Designing a nanobody against a gene transfer agent family protein

The site on this gene transfer agent family protein from Paracoccaceae poses a problem of mixed chemistry. Its helices display leucine, alanine and methionine beside charged and polar groups, so a nanobody has to cover nonpolar surface without stranding the polar atoms it buries. All structures and outcomes here come from computer prediction, not from an assay.

Target sequence: MTNPDLVAVPLRDGTELRLVAGVNALCECEAELARAGFNPTQEMKFLNAGISGTVSAVRALVWAFAKDQHPGLTLRHVGDLLGTDGEALRKGLAEALNRGSAEKEDGEPSSGKTTPPAD

Starting nanobody: QVQLVETGGGLVQAGGSLRLSCAASGNTFGIPIMGWYRQAPGKQRELVAAISLIGRTEYADSVQGRFTISRDNAKNAVYLQMNSLTPEDTAVYFCNALALVTGGYVSSEDYWGQGTQVTVSS

Backbone model:
Amino acid sequence: MTNPDLVAVPLRDGTELRLVAGVNALCECEAELARAGFNPTQEMKFLNAGISGTVSAVRALVWAFAKDQHPGLTLRHVGDLLGTDGEALRKGLAEALNRGSAEKEDGEPSSGKTTPPAD
Amino acid sequence: QVQLVETGGGLVQAGGSLRLSCAASGNTFGIPIMGWYRQAPGKQRELVAAISLIGRTEYADSVQGRFTISRDNAKNAVYLQMNSLTPEDTAVYFCNALALVTGGYVSSEDYWGQGTQVTVSS
Repeated sequence: MTNPDLVAVPLRDGTELRLVAGVNALCECEAELARAGFNPTQEMKFLNAGISGTVSAVRALVWAFAKDQHPGLTLRHVGDLLGTDGEALRKGLAEALNRGSAEKEDGEPSSGKTTPPAD
Repeated sequence: QVQLVETGGGLVQAGGSLRLSCAASGNTFGIPIMGWYRQAPGKQRELVAAISLIGRTEYADSVQGRFTISRDNAKNAVYLQMNSLTPEDTAVYFCNALALVTGGYVSSEDYWGQGTQVTVSS
């Protein structure tokens, strides 16, 4: 079954990175930042501020959103991809959040699926 | 975007306790950090306590051991149990949420409640 919350990010080498957002992925992102010796609170606080910790948070977010679809993917590989495909990955990350977030609960599911007609 | 609704403030005698509650609602993309700040008259707003999605906590030195922060991720709610209150804890307490937002790219943004007054009399 195709996951409607899946975002496929085309990469320059002709392959794709597939992202799925969610609360569990955010928890894994936090756990990975802590495991790597970063302060997850500080990293998330400066995500859009252009401070050096922001790159670490973006890398961990991309990794966490990608790992179910790409179980062998490492943080180092994601870092290399941010160097070559950074804009595409950052846009894909935002799209994945839009599809997988509480935003779906505003009465318009992000997947676009409708209830089958009763009649 | 995110609206924060605070409850639980009030007047209490020194040595007493209060419990603050705050729930986030609206269009959220995820709230990695929730917490409480406070501001006394003539002072800058300061962190009181913060808590992450996986339960990592941070406390100001002045409240360590007396205050306990917790959160309910299913409700996007955060709580502050304040024990052994002193007059120095008198302030307006603000709920804070550091939420992920999108505007073409992922970023984070702080959201604030309107504040609730805590007054500790001696």

Numbering runs sequentially along each chain and follows no antibody scheme. Every swap is in the binder.

The first mutant is I33P+I54S+V106I+S108L. Ile33 rests on target Thr41, Ile54 on target Cys27, Glu30 and Ala31, and Val106 on target Leu93, Ala94 and Leu97, while Ser108 hydrogen-bonds to the backbone of target Met44. This mutant is predicted to bind far less strongly than the starting design and is dropped. It has no reliable pose, so contacts cannot identify the cause.

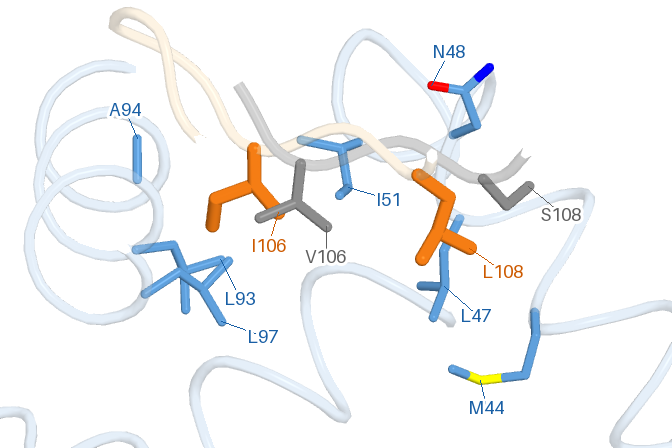
V106I+S108L near target Met44, Asn48, Leu93 and Leu97, with old side chains gray, new ones orange and target residues blue. Dashes in these pictures mark polar contacts in a single prediction; the discussion ignores those that don't recur across predictions.

I33N+I54S+A99S replaces the same isoleucines, which face target Thr41 and the Glu30 region, plus Ala99, which has no consistent contact. Predicted binding is greatly weakened, and the starting design stays. The model cannot place this mutant with confidence. Lost nonpolar contact may contribute, but no single swap can be blamed.

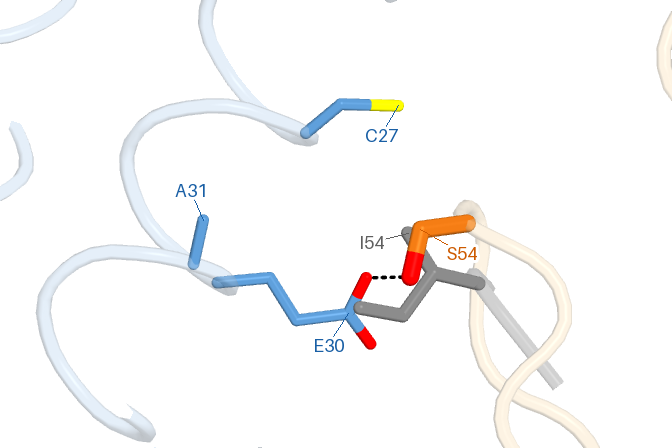
I54S beside target Cys27, Glu30 and Ala31.

I54N+G104R+Y105L changes Ile54 beside target Glu30, the lightly engaged Gly104, and Tyr105, which hydrogen-bonds to target Glu87 and lies against Arg90 and Lys91. Relative to the start, these swaps make a poorer predicted binder and are discarded. In a shifted pose, Asn54 hydrogen-bonds to target Glu30 and the Cys27 backbone, Leu105 meets target Ala94, and Arg104 finds no steady partner. Binder Thr102 and Val106 lose some packing, which may outweigh the new bonds.

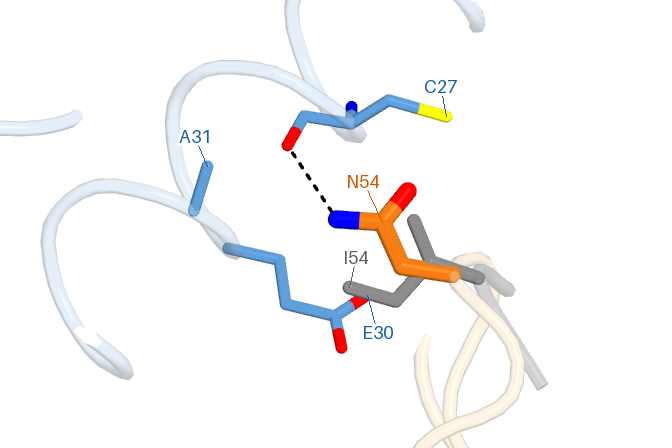
I54N beside target Cys27, Glu30 and Ala31.

G30N+R56K+V106L alters Gly30, which grazes target Leu26, Arg56, loosely near target Glu30, Ala34 and Pro40, and Val106 on the target's Leu93 to Leu97 patch. The mutant is expected to bind less strongly and is dropped. Leu106 adds target Ile51, and Lys56 bonds to the backbone of target Phe38, but binder Leu98, Leu100 and Tyr105 lose contacts. The accompanying shift in pose may cost more than the local gains.

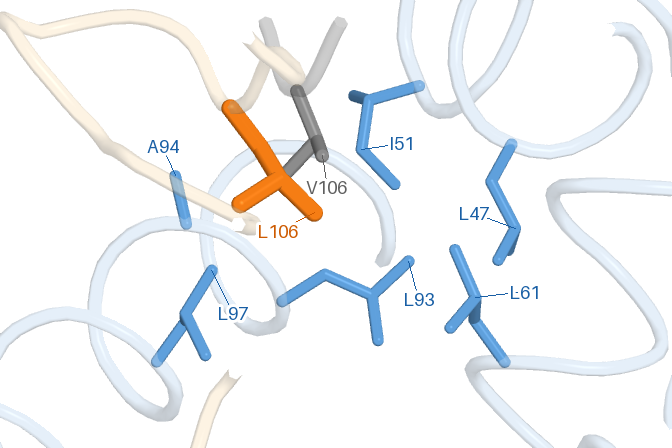
V106L among target Ile51, Leu93, Ala94 and Leu97.

I54F+L98W+S107Y+S108V enlarges Ile54 at target Glu30, Leu98 at target Met44 and Lys45, Ser107 at target Asn48, and Ser108 at the target Met44 backbone. Modelled binding is much weaker, so the start is retained. No dependable pose emerges, perhaps because the site cannot accommodate so much aromatic bulk.

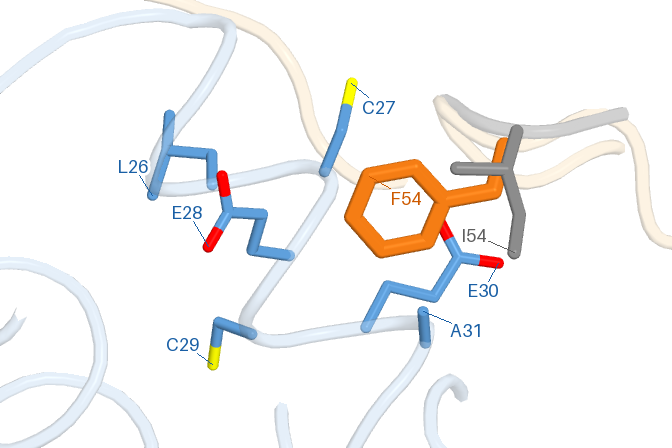
I54F overlaid on the earlier pose, near target Leu26, Cys27, Glu30 and Ala31.

L100A+V106Y+S108D concerns Leu100, which touches target Leu26 and Leu97, Val106, which shares that Leu97, and Ser108, bonded to the target Met44 backbone. These swaps are expected to make a far poorer binder and are not kept. The pose is uncertain. Alanine could leave a gap, tyrosine could crowd the helix, and a charged aspartate side chain cannot donate a hydrogen bond.

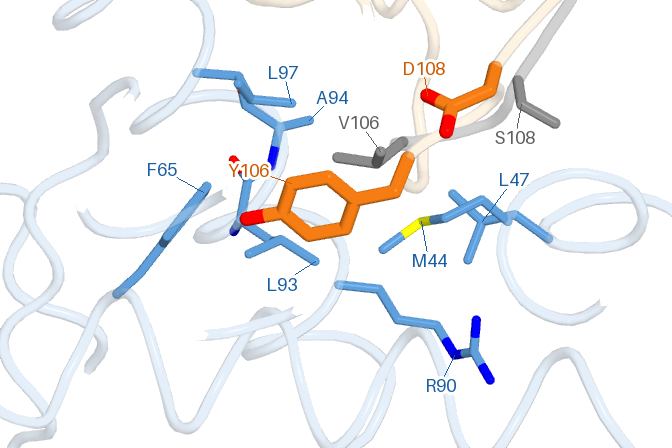
V106Y+S108D overlaid on the earlier pose, near target Met44, Phe65, Leu93 and Leu97.

I54S+Y105E+S108A replaces Ile54 against target Cys27, Glu30 and Ala31, Tyr105 against target Glu87, Arg90 and Lys91, and Ser108 at target Met44. This mutant is predicted to bind more strongly and becomes the best design so far. Ser54 keeps the backbone hydrogen bond to target Glu30 and adds one from its hydroxyl. Ala108 packs against target Met44 and bonds through its backbone to target Asn48, while Glu105 only brushes the surface. As the pose shifts, binder Ile33 moves from target Thr41 to Pro40. A small donor plausibly suits the Glu30 carboxylate, but I54S also appears in two mutants predicted to be much weaker, so its companions matter.

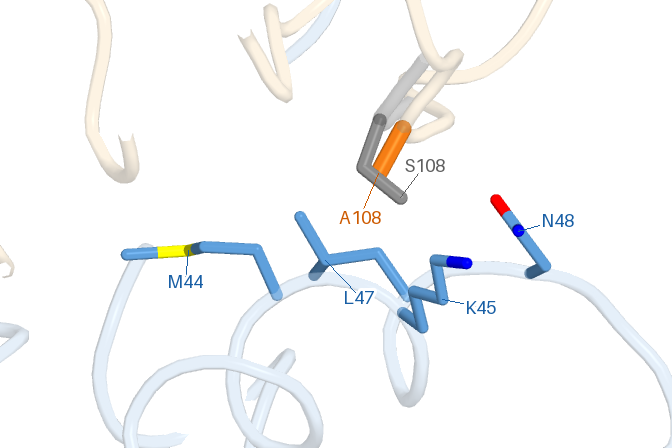
S108A beside target Met44, Lys45, Leu47 and Asn48.

F29L+Y59F+T102S+S107N builds on that design. Phe29 spans target Ala21, Gly22, Leu26, Leu97, Gly100 and Ser101, and Thr102 touches target Ala94 and Leu97 and hydrogen-bonds to Asn98. Tyr59 and Ser107 make little or no contact. Predicted binding is sharply weakened, and the swaps are dropped. Leu29 loses target Gly22, Leu26 and Ser101, and Ser102 loses the hydrogen bond and close packing. Both side chains may be too small for their places.

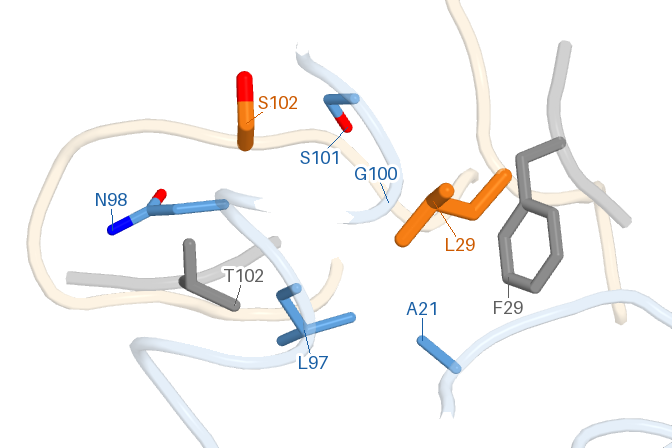
F29L+T102S near target Ala21, Leu97, Asn98 and Ser101, with the old binder overlaid on the new pose.

N27T+I33K+Y59K+L98G changes Ile33 on target Pro40 and Leu98 on target Lys45, along with the peripheral Asn27 and Tyr59. Relative to the best design so far, this makes a much poorer predicted binder, which is set aside. No trustworthy pose is found. Glycine removes a packing side chain, and added positive charge near target Lys45 may be unwelcome.

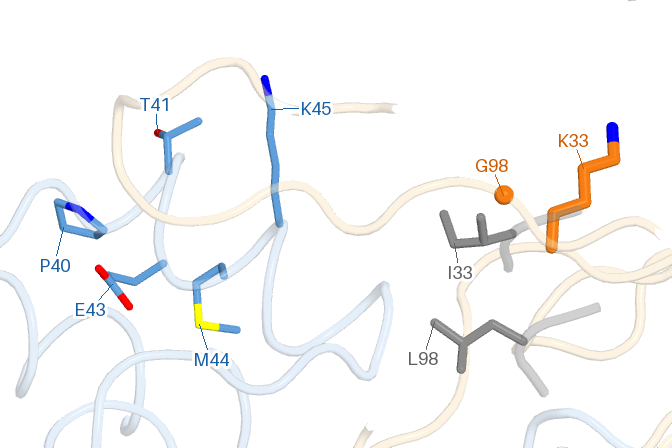
I33K+L98G near target Pro40, Thr41, Met44 and Lys45.

P32L+I33D+G104D+S107G alters Pro32 on target Met44 and Ile33 on target Pro40. Gly104 skims target Ala94, and Ser107 skims target Leu47 and Asn48. The mutant is expected to bind more strongly, and all four swaps carry forward. Asp33 touches and hydrogen-bonds to target Thr41, Leu32 stays on target Met44, and positions 104 and 107 remain marginal. In the shifted pose, binder Phe29 also reaches target Val23, though binder Leu47 and Arg56 lose contacts. Pairing a carboxylate with threonine is a plausible benefit, but it is not tested alone.

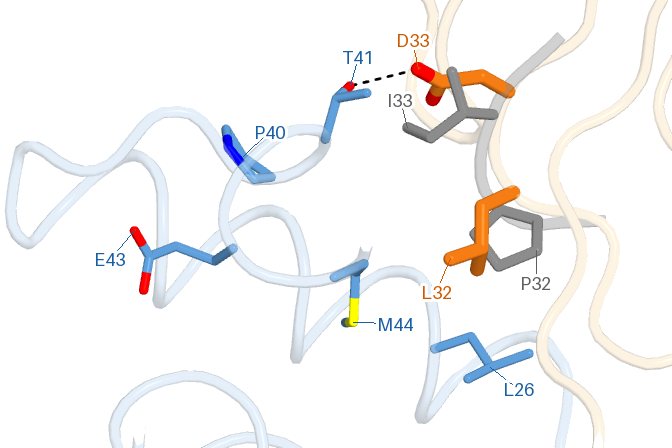
P32L+I33D near target Pro40, Thr41 and Met44.

S52W+R56L+L98N+V106I replaces Ser52 and Arg56, which hydrogen-bond to target Glu30 and Thr41 respectively, plus Leu98 on target Lys45 and Val106 on the target's Leu93 patch. Computed binding is weakened, and the mutant is dropped. Trp52 covers target Glu30, Ala34, Asn39 and Pro40, Leu56 scarcely reaches the target, and binder Asn98 and Ile106 keep the old partners. Both hydrogen bonds disappear, and the extra packing apparently does not compensate.

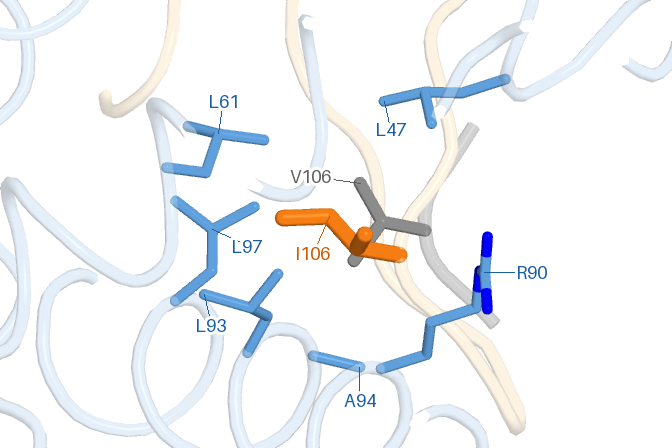
V106I among target Leu61, Leu93, Ala94 and Leu97.

D33S+G103A+V106Q changes Asp33, bonded to target Thr41, Gly103, just touching target Ala94, and Val106 against target Leu93, Ala94 and Leu97. These swaps make a far poorer binder in the prediction and are discarded. The pose is unresolved, though putting a polar amide against leucines and removing the carboxylate could both be costly.

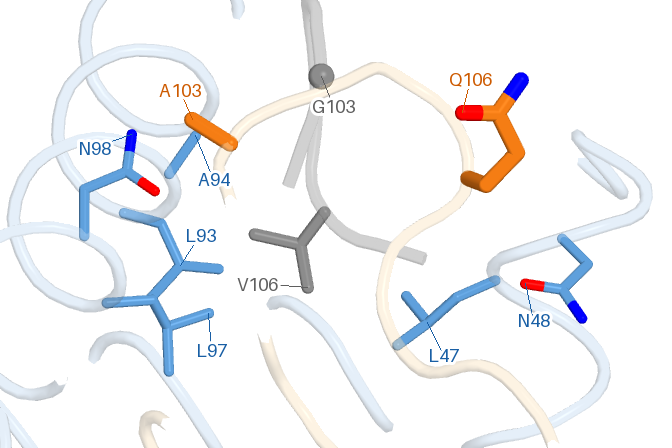
G103A+V106Q overlaid on the earlier pose, near target Leu93, Ala94 and Leu97.

F29I+G30M+S54H+T102D replaces the broadly engaged Phe29, Gly30 near target Leu26, and Ser54 and Thr102, bonded to target Glu30 and Asn98 respectively. The mutant is predicted to bind much less strongly and is not kept. Without a credible pose, contacts cannot apportion the loss.

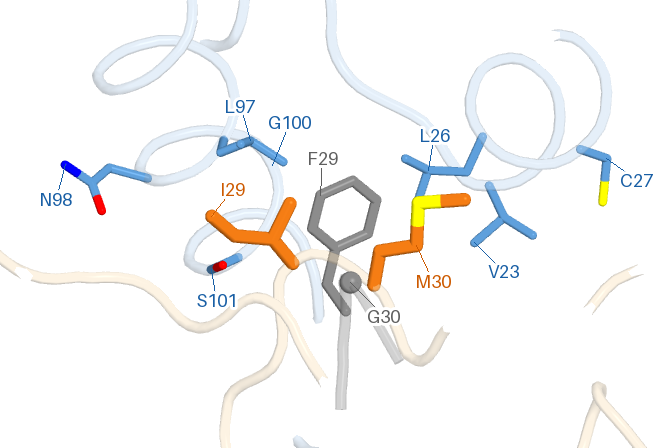
F29I+G30M overlaid on the earlier pose, near target Val23, Leu26, Leu97 and Ser101.

F29W+S54H+G107F enlarges Phe29, which bridges target Leu26 and Leu97, Ser54 at target Glu30, and Gly107 near target Leu47 and Asn48. Predicted binding is greatly weakened, and the best design so far stands. Trp29 loses target Leu26, His54 lacks serine's side-chain bond to target Glu30, and Phe107 gains no real contact. The shifted pose also brings binder Asp33 close to target Glu30, so charge repulsion may add to the loss.

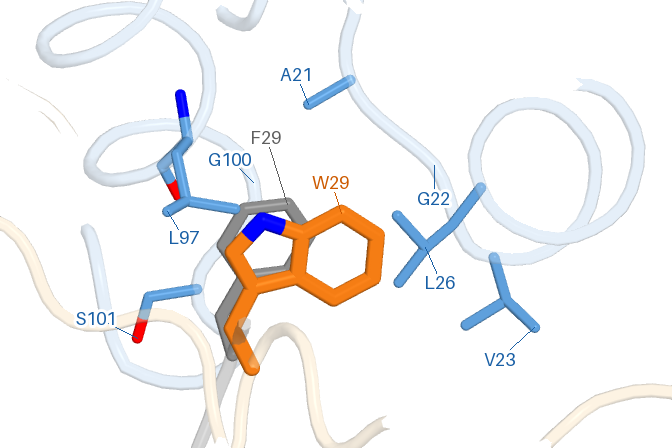
F29W among target Ala21, Val23, Leu26, Leu97 and Ser101.

L32R+L100I+G103W alters Leu32 on target Met44, Leu100 on target Leu97, and Gly103 beside target Ala94. Relative to the best design so far, this makes a far poorer predicted binder, and it is dropped. Its placement is unreliable, leaving new charge, altered branching and added bulk as possible causes.

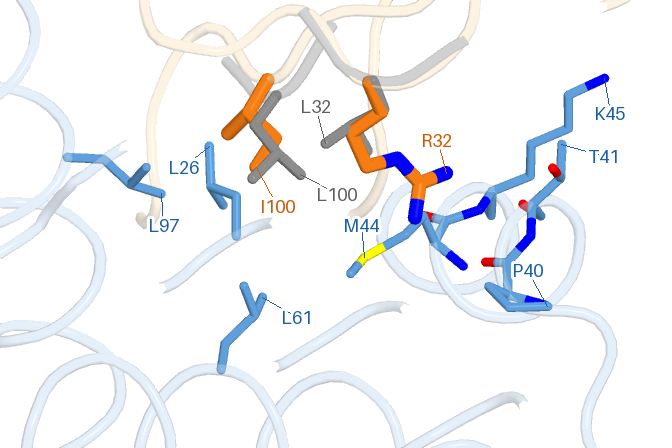
L32R+L100I overlaid on the earlier pose, near target Leu26, Met44, Lys45 and Leu97.

The best design overall carries P32L+I33D+I54S+G104D+Y105E+S107G+S108A. It is predicted to bind better than the start, with moderate confidence in its modelled interface.

Final nanobody: QVQLVETGGGLVQAGGSLRLSCAASGNTFGILDMGWYRQAPGKQRELVAAISLSGRTEYADSVQGRFTISRDNAKNAVYLQMNSLTPEDTAVYFCNALALVTGDEVGAEDYWGQGTQVTVSS

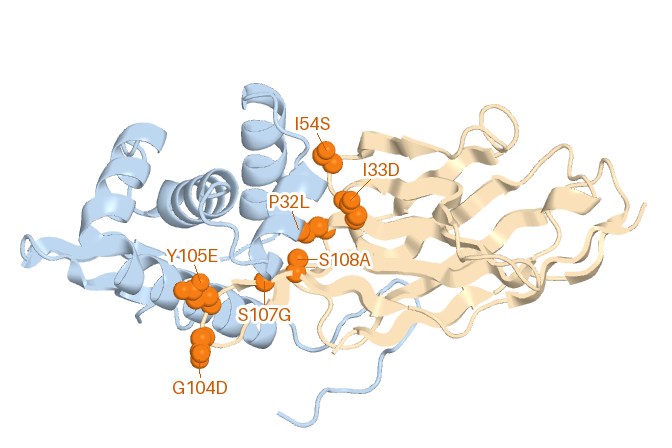
The whole final complex, with the target pale blue, the binder pale orange and side chains that differ from the start as orange spheres.

The predictions favor closely fitted nonpolar side chains alongside short hydrogen-bonding ones, although every mutant combines swaps and each preference is therefore an inference. Binder Phe29, Leu100, Thr102 and Val106 gather around target Leu97, with phenylalanine also reaching target Leu26 and threonine bonding to target Asn98. Binder leucines at 32, 53 and 98 cover target Met44, Leu26 and Lys45 respectively. On the polar side, the favored binder offers Ser52 and Ser54 to target Glu30, Asp33 and Arg56 to target Thr41, and the Ala108 backbone to target Asn48.

The predictions disfavor combinations that resize binder Phe29, enlarge Val106, or replace Leu98, Leu100 or Thr102, and those that put bulky rings in place of the serines facing target Glu30. New contacts are worth judging against the whole interface, since a gain at one side chain can come with a shift that loosens others.